# An antibody against a Streptomyces DUF1902 protein

The antibody Fv studied here covers a surface where strands lie beside a helix on a DUF1902 domain-containing protein from Streptomyces. This surface mixes aromatic and aliphatic side chains with histidines and acidic residues. All structures and binding outcomes described here are computed predictions, not measurements.

The target sequence, possibly one domain of the protein: MAAEISMPVHVRVGEHEGHWGDLTVPVTDGTVSEQDVRRHLVAFLRECAAQLEAELTEEVPDAAAHG

The starting heavy and light chains: VH: EVQLVQSGAEVKKPGSSVKVSCKASGYTFIYFRIHWVRQAPGQGLEWIGYIIPGNGDTKYAQKFQGRVTLTSDKSTSTAYMELSSLRSEDTAVYYCARLILLSNGFGVWGQGTTVTVSS VL: DIQMTQSPSSLSASVGDRVTITCRASEHISSSLSWYQQKPGKVPKLLIYNAKLLKEGVPSRFSGSGSGTDFTLTISSLQPEDVATYYCQHSYDFPLTFGQGTRLEIK

Predicted structure:
């Protein structure tokens, strides 16, 4: 039966640190493969980039409606 | 858009249990903890605990240990909070919430679920 | 558990006033502090994170300061829409705890 391990991901930018999420990776035969870690990390980082981008492009009401 | 949508209001009798759902959308469910926070009428905010949907691990505030159970279903991207042995002081609005990136703060909240415990 | 104590519990101020709300942690929490605004019947809204950083979309009249145990939320020029209850919350360690809230009204 496969299990998962979750590893908290903290990102520090200068002196500011935040908990961004938890990287969940399957455990197979008592080990965690480096390829699975990399694969899930890529997916996690792309997800985070998308969320940050969405925050930067938050729409301003009626901005497109004025002439 | 990251959203958390909760189940509807509940009216319960003392001694019973309630289970509130929180459906997540707009992001990869398994990577981000779901926290639960409640607010009694006219009172402040109280943290209940979190679940890590990726592996099911939980952490509870000691006040709720033994009465609360947090679970999640990866296939439906839904988190659940079950609170047992309900009392009148459990009457509150229950929120699910998620941290946002670059912060240690709750930037995404469900709309809240009112649970009323009365005879 | 780390307790968060806000001061004052309530206040009234005039439009245009500078408003200051304080939050004290019972233990050192570095800068792991957030401020929320909650209007009646609404969900809490994150204003400030990491003690000093303004969340995207929050008006620049809001600011945060402090580190360690003593923190301050400031509204530089109070507006009518700022009527709300304000909460601080630490994320330094578990359990996460909130201050008891500060109710802000316009006189």
């Amino acid at each position: 039966m496969a299990a998962e391990i979750s590893m908290p991901v903290h990102v520090r930018v200068g002196e500011h640190e935040g908990h961004w999420g938890d990287l969940t990776v399957p455990v197979t035969d008592g080990t965690v493969s480096e390829q699975d870690v990399r694969r899930h990390l890529v997916a996690f980082l792309r997800e985070c980039a998308a969320q940050l981008e969405a925050e930067l492009t938050e729409e301003v009401p009626d901005a497109a409606a004025h002439g | 858009e990251v959203q958390l949508v909760q189940s509807g209001a509940e009216v319960k009798k003392p001694g019973s249990s309630v289970k509130v759902s929180c459906k997540a959308s707009g992001y990869t469910f398994i990577y981000f903890r779901i926290h639960w926070v409640r607010q009694a009428p006219g009172q402040g905010l109280e943290w209940i605990g979190y679940i890590i949907p990726g592996n099911g691990d939980t952490k509870y505030a000691q006040k709720f240990q033994g009465r609360v159970t947090l679970t999640s279903d990866k296939s439906t991207s839904t988190a659940y909070m079950e609170l047992s042995s309900l009392r009148s002081e459990d009457t509150a609005v229950y929120y699910c919430a998620r941290l946002i990136l670059l912060s240690n703060g709750f930037g995404v909240w469900g709309q809240g679920t009112t649970v009323t415990v009365s005879s | 558990d780390i307790q968060m104590t806000q001061s004052p519990s309530s206040l009234s101020a005039s439009v245009g006033d500078r408003v200051t709300i304080t939050c004290r942690a019972s233990e050192h929490i570095s800068s792991s502090l957030s401020w929320y605004q909650q209007k009646p019947g609404k969900v809490p809204k994150l204003l400030i994170y990491n003690a000093k950083l303004l969340k995207e979309g929050v008006p620049s009249r809001f600011s945060g300061s402090g580190s360690g145990t003593d923190f301050t939320l400031t509204i530089s020029s109070l507006q009518p829409e700022d009527v709300a209850t304000y909460y601080c919350q630490h994320s330094y360690d578990f359990p996460l705890t909130f201050g008891q809230g500060t109710r802000l009204e316009i006189k």

Numbering is sequential along each chain, rather than by an antibody scheme. Binder residues are marked heavy or light, and residues with no chain name belong to the target.

At the start, CDR-H1 spans the target's strand and helix: heavy Tyr31 pairs its backbone with Asp22, while heavy Phe32 lies against Trp20, Gly21, Phe44 and Glu47. CDR-H3 covers Trp20, Cys48 and Leu52, and CDR-L2 reaches His16. Each mutant is made from and compared with the baseline, the best design so far.

## The heavy loops across strand and helix

What happens with heavy Y27D + F32L + G54Y?

The mutant ranks far worse and is set aside. In the baseline, heavy Phe32 sits between strand and helix, heavy Tyr27 grazes Glu47 and Gln51, and heavy Gly54 lies near Glu4, Ser6 and Thr24. No reliable arrangement is predicted for the mutant, so its contacts cannot explain the drop.

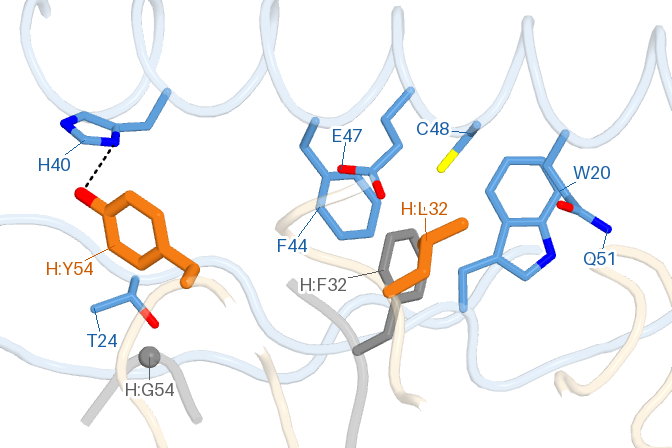
Heavy F32L + G54Y near Trp20, Thr24 and Phe44, with old side chains gray, new ones orange and target residues blue. Here and below, any dashes link polar atoms that lie close in one sampled model; the description keeps to bonds found in a majority of the models.

What does heavy L101P do in CDR-H3?

It ranks better and becomes the baseline. Proline keeps the leucine's contacts with Trp20, Cys48 and Leu52 and adds Gln51. Elsewhere, heavy Phe32 reaches Cys48 and light Lys55 forms a salt bridge with Glu55, although heavy Leu102 leaves Trp20. Proline restricts its own backbone, which may hold the loop in a shape that suits this largely nonpolar patch.

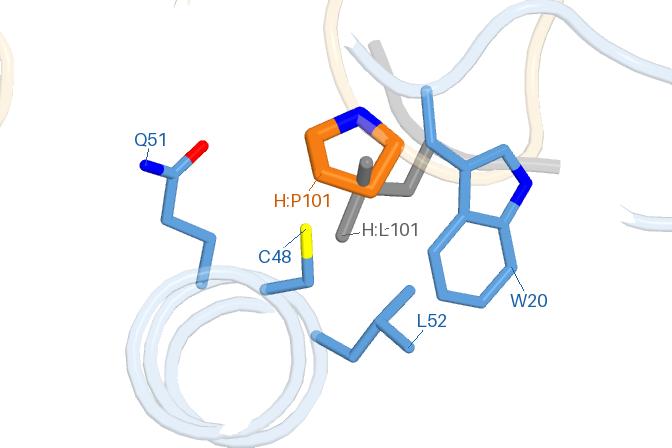
Heavy L101P beside target Trp20, Cys48, Gln51 and Leu52.

How does heavy Y27N + R98L + P101I compare?

It ranks far lower. Heavy Leu98 cannot make the arginine's hydrogen bond to Gln51, and heavy Ile101 keeps the nonpolar contacts but also lets go of Gln51. Heavy Asn27 stays peripheral, while neighbouring heavy Thr28 loses a hydrogen bond to Glu47. A poorer fit along the helix is plausible, though no single edit can be blamed.

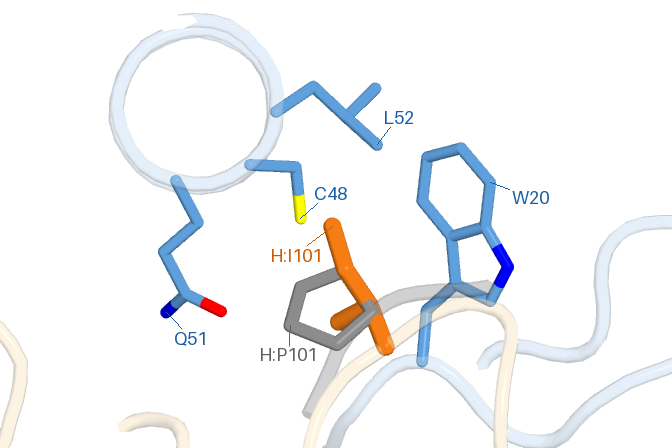
Heavy P101I with target Trp20, Cys48, Gln51 and Leu52.

Does heavy L99K make a difference?

The ranking is about the same, and the baseline stays. The leucine only brushes His19, and the lysine finds no lasting partner, so there seems to be little here to gain or lose.

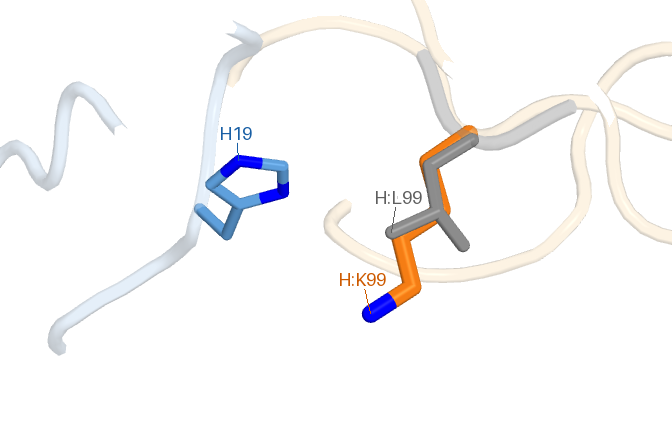
Heavy L99K near target His19.

What about heavy F32M + G54Y?

This pair is far inferior by the score. It exchanges the ring lying on Gly21, Phe44, Glu47 and Cys48 for a flexible chain and adds bulk in CDR-H2 near Thr24. Either could disturb the fit, but the predicted complex is too uncertain to show how.

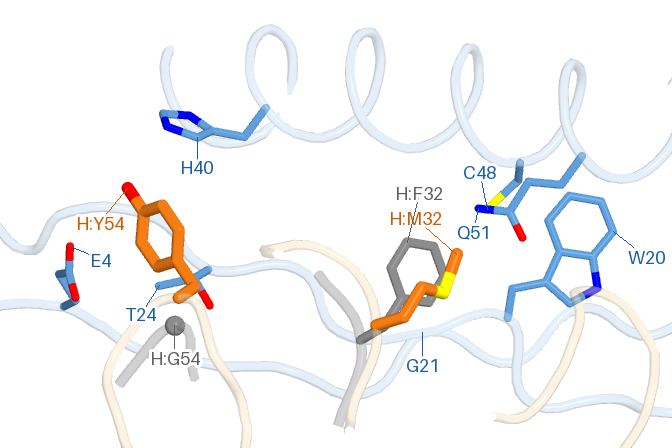
Heavy F32M + G54Y near target Glu4, Gly21, Thr24 and Cys48.

## Around target Asp22, Phe44 and the helix

Where does heavy Y31L with light K55N + E56N rank?

Far lower than the baseline. Heavy Leu31 keeps the backbone pairing with Asp22 and touches Phe44 and Glu47, but gives up the tyrosine's hydrogen bond to His40 and contact with Ala43. Heavy Phe32 leaves Phe44, and heavy Ile30 loses its backbone hydrogen bond to Thr24. Light Asn55 forfeits the Glu55 salt bridge. New hydrogen bonds from light Asn56 to Glu55, Glu58 and Glu59 evidently do not compensate.

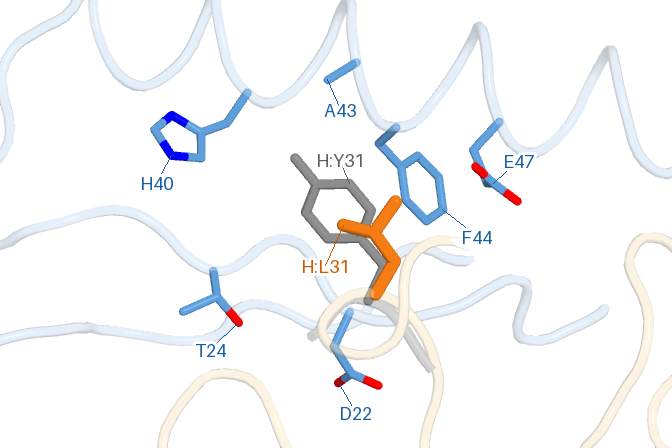
Heavy Y31L among target Asp22, His40, Ala43 and Phe44.

What comes of heavy Y31F + P101L + L102F?

The combination is predicted to impair binding. Heavy Phe31 still rests on the helix but lacks the hydroxyl that bonded to His40. Heavy Leu101 touches the same residues as the proline, heavy Phe102 only skims Leu52, and heavy Ile30 loses its bond to Thr24. The cause cannot be assigned to one edit.

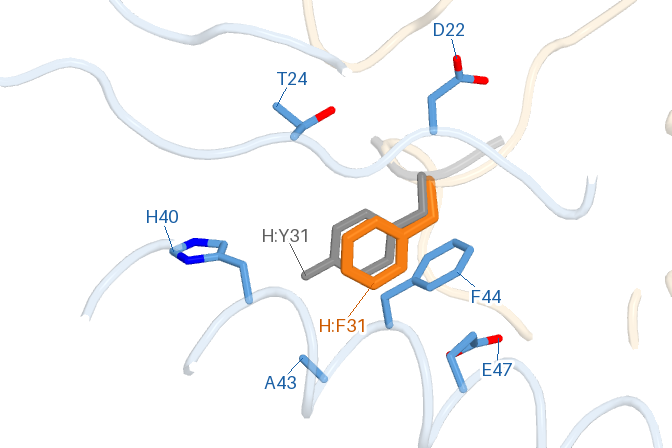
Heavy Y31F beside target Asp22, His40, Phe44 and Glu47.

How does heavy Y31H fare alone?

It ranks worse, so tyrosine stays. Histidine keeps the backbone pairing, adds a hydrogen bond to the Asp22 backbone and touches Leu23 and Phe44, but loses His40 and Ala43. The smaller, more polar ring probably covers the helix less well.

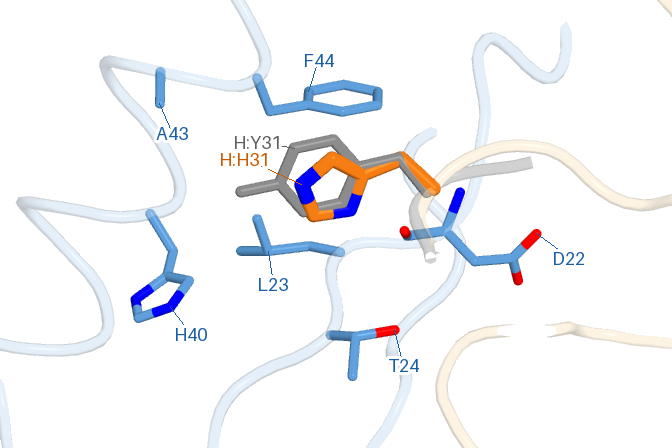
Heavy Y31H with target Asp22, Leu23, Ala43 and Phe44.

## CDR-H3 and the strand around target His16

What is the effect of heavy L102F alone?

The mutant ranks about level with the baseline and is not kept. Phenylalanine adds Trp20 to the leucine's contact with Leu52, and light Asn50 engages His16. Meanwhile heavy Pro101 leaves Leu52 and heavy Thr28 loses its backbone bond to Glu47, so gains and losses may cancel.

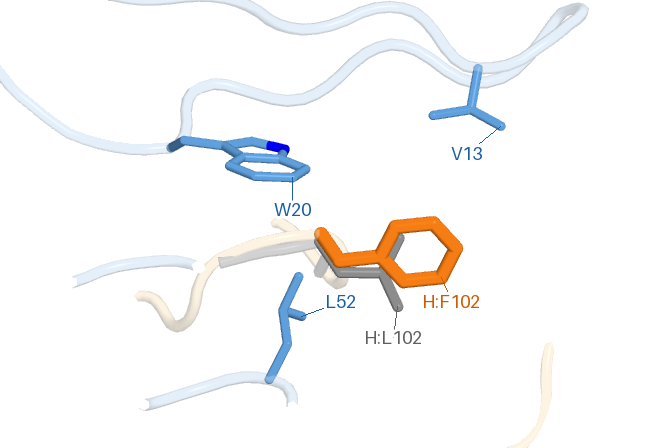
Heavy L102F near target Val13, Trp20 and Leu52.

And heavy L99K + L102W + N104Q?

This mutant ranks higher, and all three edits enter the baseline. Where leucine met only Leu52, heavy Trp102 also covers Val13, His16 and Trp20, and its backbone hydrogen-bonds to His16. Heavy Gln104 rests on Gly18 in place of the asparagine's bond to the Glu17 backbone, while heavy Lys99 hardly meets His19. The broad indole ring is a plausible contributor, but it is not tested alone.

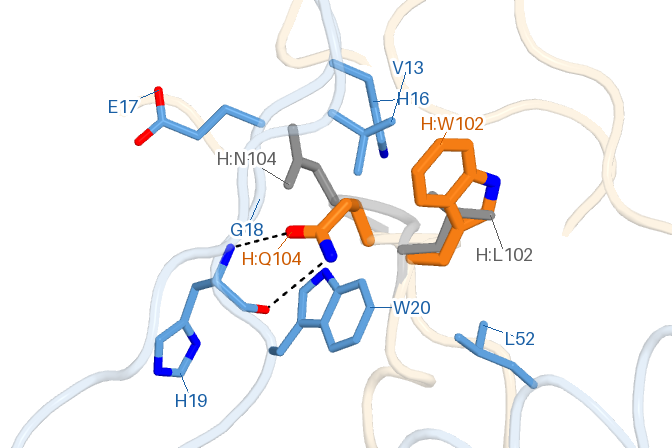
Heavy L102W + N104Q against target Val13, His16, Gly18, Trp20 and Leu52.

## From target Glu4 across to the helix

What follows from heavy G54E + I100F + S103T?

The result is inferior by the score. All three original residues make only glancing contact. Heavy Phe100 now lies on Gln51 and Glu55, and heavy Thr103 hydrogen-bonds to Glu55. However, heavy Glu54, resting on Thr24, brings negative charge close to Glu4, and the salt bridges from heavy Lys74 to Glu4 and light Lys55 to Glu55 disappear. These electrostatic costs may outweigh the added contacts.

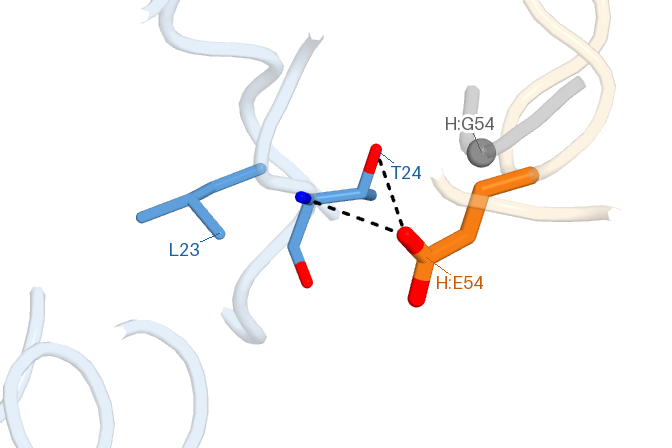
Heavy G54E beside target Leu23 and Thr24.

How does the design respond to heavy P101M + Q104N?

It ranks lower. Methionine retains the proline's contacts and adds Leu52, whereas the shorter heavy Asn104 no longer sits firmly on Gly18. Light Lys55 and light Glu56 both lose Glu55. Giving up proline's rigidity may matter, although the paired edits leave that open.

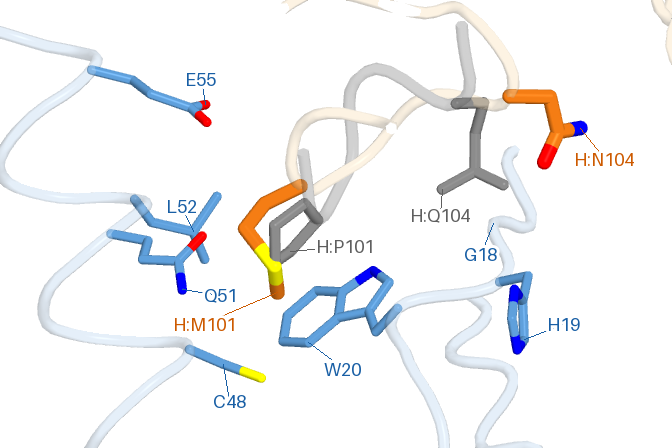
Heavy P101M + Q104N with target Gly18, Trp20, Leu52 and Glu55.

What does heavy Y31F do by itself?

It leaves the ranking essentially unchanged, and the baseline keeps tyrosine. The hydrogen bonds to His40 vanish, but phenylalanine preserves the Asp22 pairing and the contacts with Ala43 and Phe44, and adds Glu47. Taken with the histidine result, this suggests that a large, mostly nonpolar ring matters more than the hydroxyl.

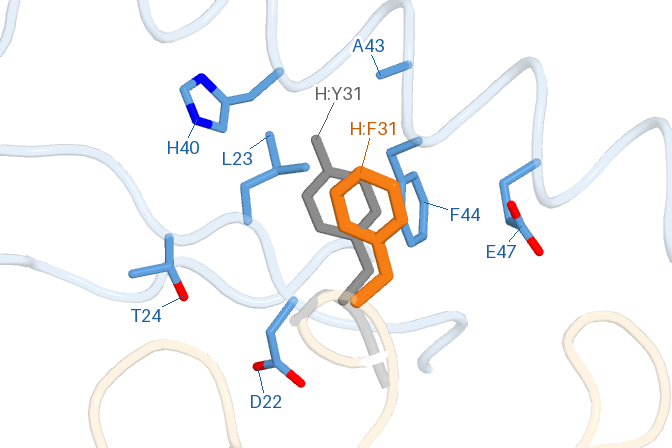
Heavy Y31F among target Asp22, His40, Ala43 and Phe44.

## CDR-L2 beside target Glu15 and His16

How does heavy I100G with light L53F turn out?

The pair is predicted to improve binding, and both edits are carried forward. Light Phe53 extends the leucine's contact with His16 to Glu15, while heavy position 100 stays marginal to the interface. Heavy Trp102 gains a hydrogen bond to His16 but leaves Val13, and heavy Phe32 trades Phe44 and Cys48 for Gly21. The ring may enclose His16 better, or glycine may let CDR-H3 settle differently.

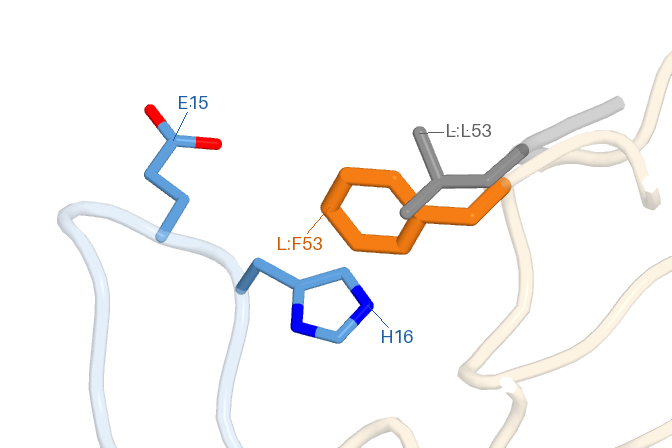
Light L53F beside target Glu15 and His16.

What happens with heavy F32Y + N55G and light F53L?

The mutant ranks far worse. Light Leu53 loses the ring's hold on Glu15 and His16, and the hydrogen bonds to His16 from heavy Trp102 and light Tyr49 go too. Heavy Tyr32 keeps Glu47 and Gln51 but leaves Gly21, and heavy Gly55 replaces packing on Glu4 and Ser6 with a backbone bond to Ser6. The disruption around His16 probably contributes.

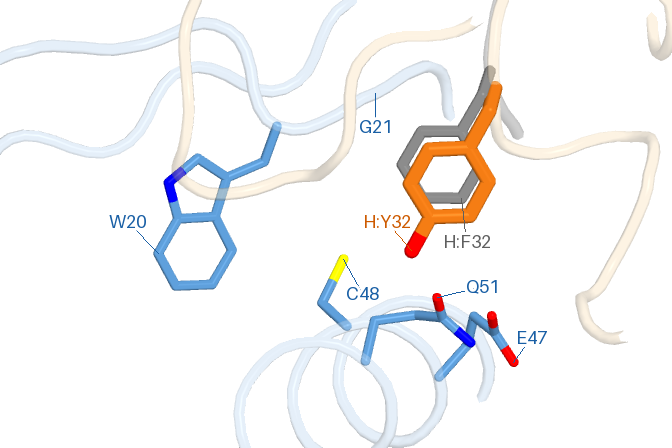
Heavy F32Y near target Trp20, Gly21, Glu47 and Gln51.

## CDR-H1 and its neighbouring loops

Where does heavy Y31R + I52A + G54R land?

It is far inferior by the score. Heavy Arg31 forms a salt bridge with Glu47, and heavy Arg54 forms one with Glu4 while bonding to Thr24. Yet heavy Ala52 scarcely reaches Asp22, which the isoleucine covered. Heavy Arg33 also stops packing there, and heavy Thr28 and heavy Phe32 lose their packing on Glu47. Complementary charges apparently cannot replace the close fit.

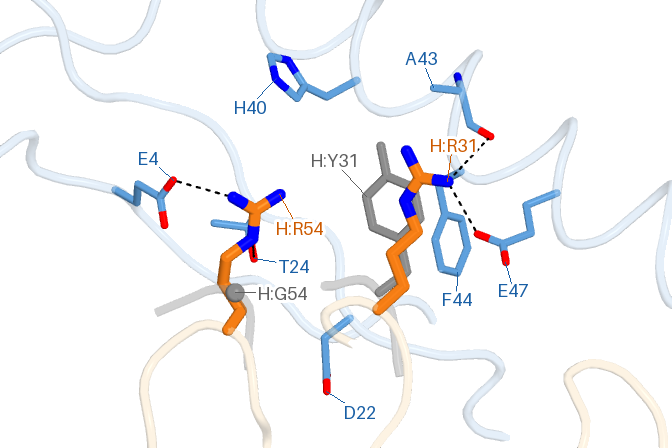
Heavy Y31R + G54R with target Glu4, Asp22, Thr24 and Glu47.

What about heavy Y31H + G54T + R98H?

These edits are predicted to impair binding greatly. Heavy His31 retains Asp22 and Phe44 but loses Leu23, Ala43 and Glu47. Heavy Thr54 gains a hydrogen bond to Thr24 while adjacent heavy Asn55 leaves Glu4 and Ser6, and heavy His98 still bonds to Gln51. Since heavy Y31H ranks worse alone, it likely explains part of the drop.

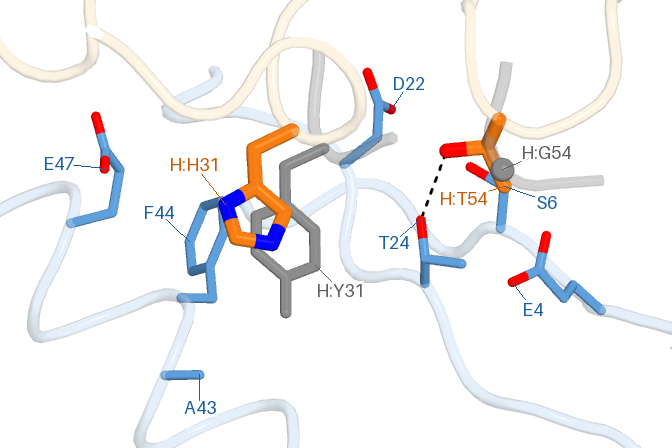
Heavy Y31H + G54T near target Ser6, Asp22, Thr24 and Phe44.

How does heavy F32Y + W102I compare?

It ranks far lower. Heavy Tyr32 exchanges Gly21 for Phe44 and adds a hydrogen bond to Gln51. Heavy Ile102 still touches Trp20 and Leu52 but loses all the tryptophan's interactions with His16, and light Tyr49 disengages from that histidine too. Uncovering His16 is a reasonable explanation, though the tyrosine may share responsibility.

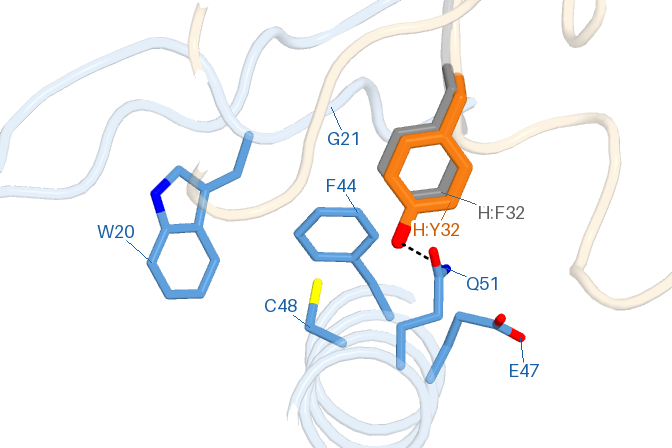
Heavy F32Y among target Gly21, Phe44, Glu47 and Gln51.

## The whole interface

The best design overall carries heavy L99K + I100G + L101P + L102W + N104Q and light L53F. It ranks far better than the start, and its interface is predicted with confidence.

Its sequences are: VH: EVQLVQSGAEVKKPGSSVKVSCKASGYTFIYFRIHWVRQAPGQGLEWIGYIIPGNGDTKYAQKFQGRVTLTSDKSTSTAYMELSSLRSEDTAVYYCARKGPWSQGFGVWGQGTTVTVSS VL: DIQMTQSPSSLSASVGDRVTITCRASEHISSSLSWYQQKPGKVPKLLIYNAKFLKEGVPSRFSGSGSGTDFTLTISSLQPEDVATYYCQHSYDFPLTFGQGTRLEIK

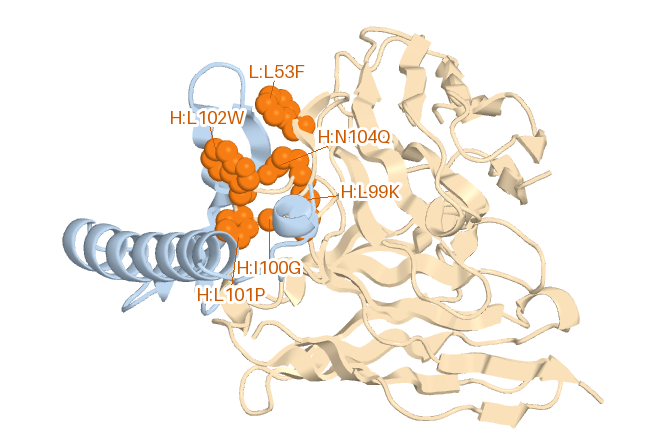
The whole final complex, with the target pale blue, the binder pale orange and side chains that differ from the start as orange spheres.

What does this target want from a binder?

The predictions favor proline at heavy 101 against Trp20, Cys48, Gln51 and Leu52, the only gain traced to a single edit. They also favor aromatic residues around His16: heavy Trp102, light Phe53 and light Tyr49. The first two arrive with other edits, including heavy Gln104 and heavy Gly100, so the credit is shared.

Between strand and helix, the preferred designs pair the backbone of heavy 31 with Asp22 and place tyrosine or phenylalanine there. They keep heavy Phe32, heavy Ile52 and heavy Gly54, along with polar links from heavy Thr28 to Glu47, heavy Arg33 to Asp22, heavy Lys74 to Glu4 and heavy Arg98 to Gln51.

The predictions disfavor histidine at heavy 31. On evidence from combined edits only, they also disfavor replacing heavy Phe32 or heavy Gly54, bringing negative charge near Glu4, uncovering His16, and trading close packing for extra salt bridges.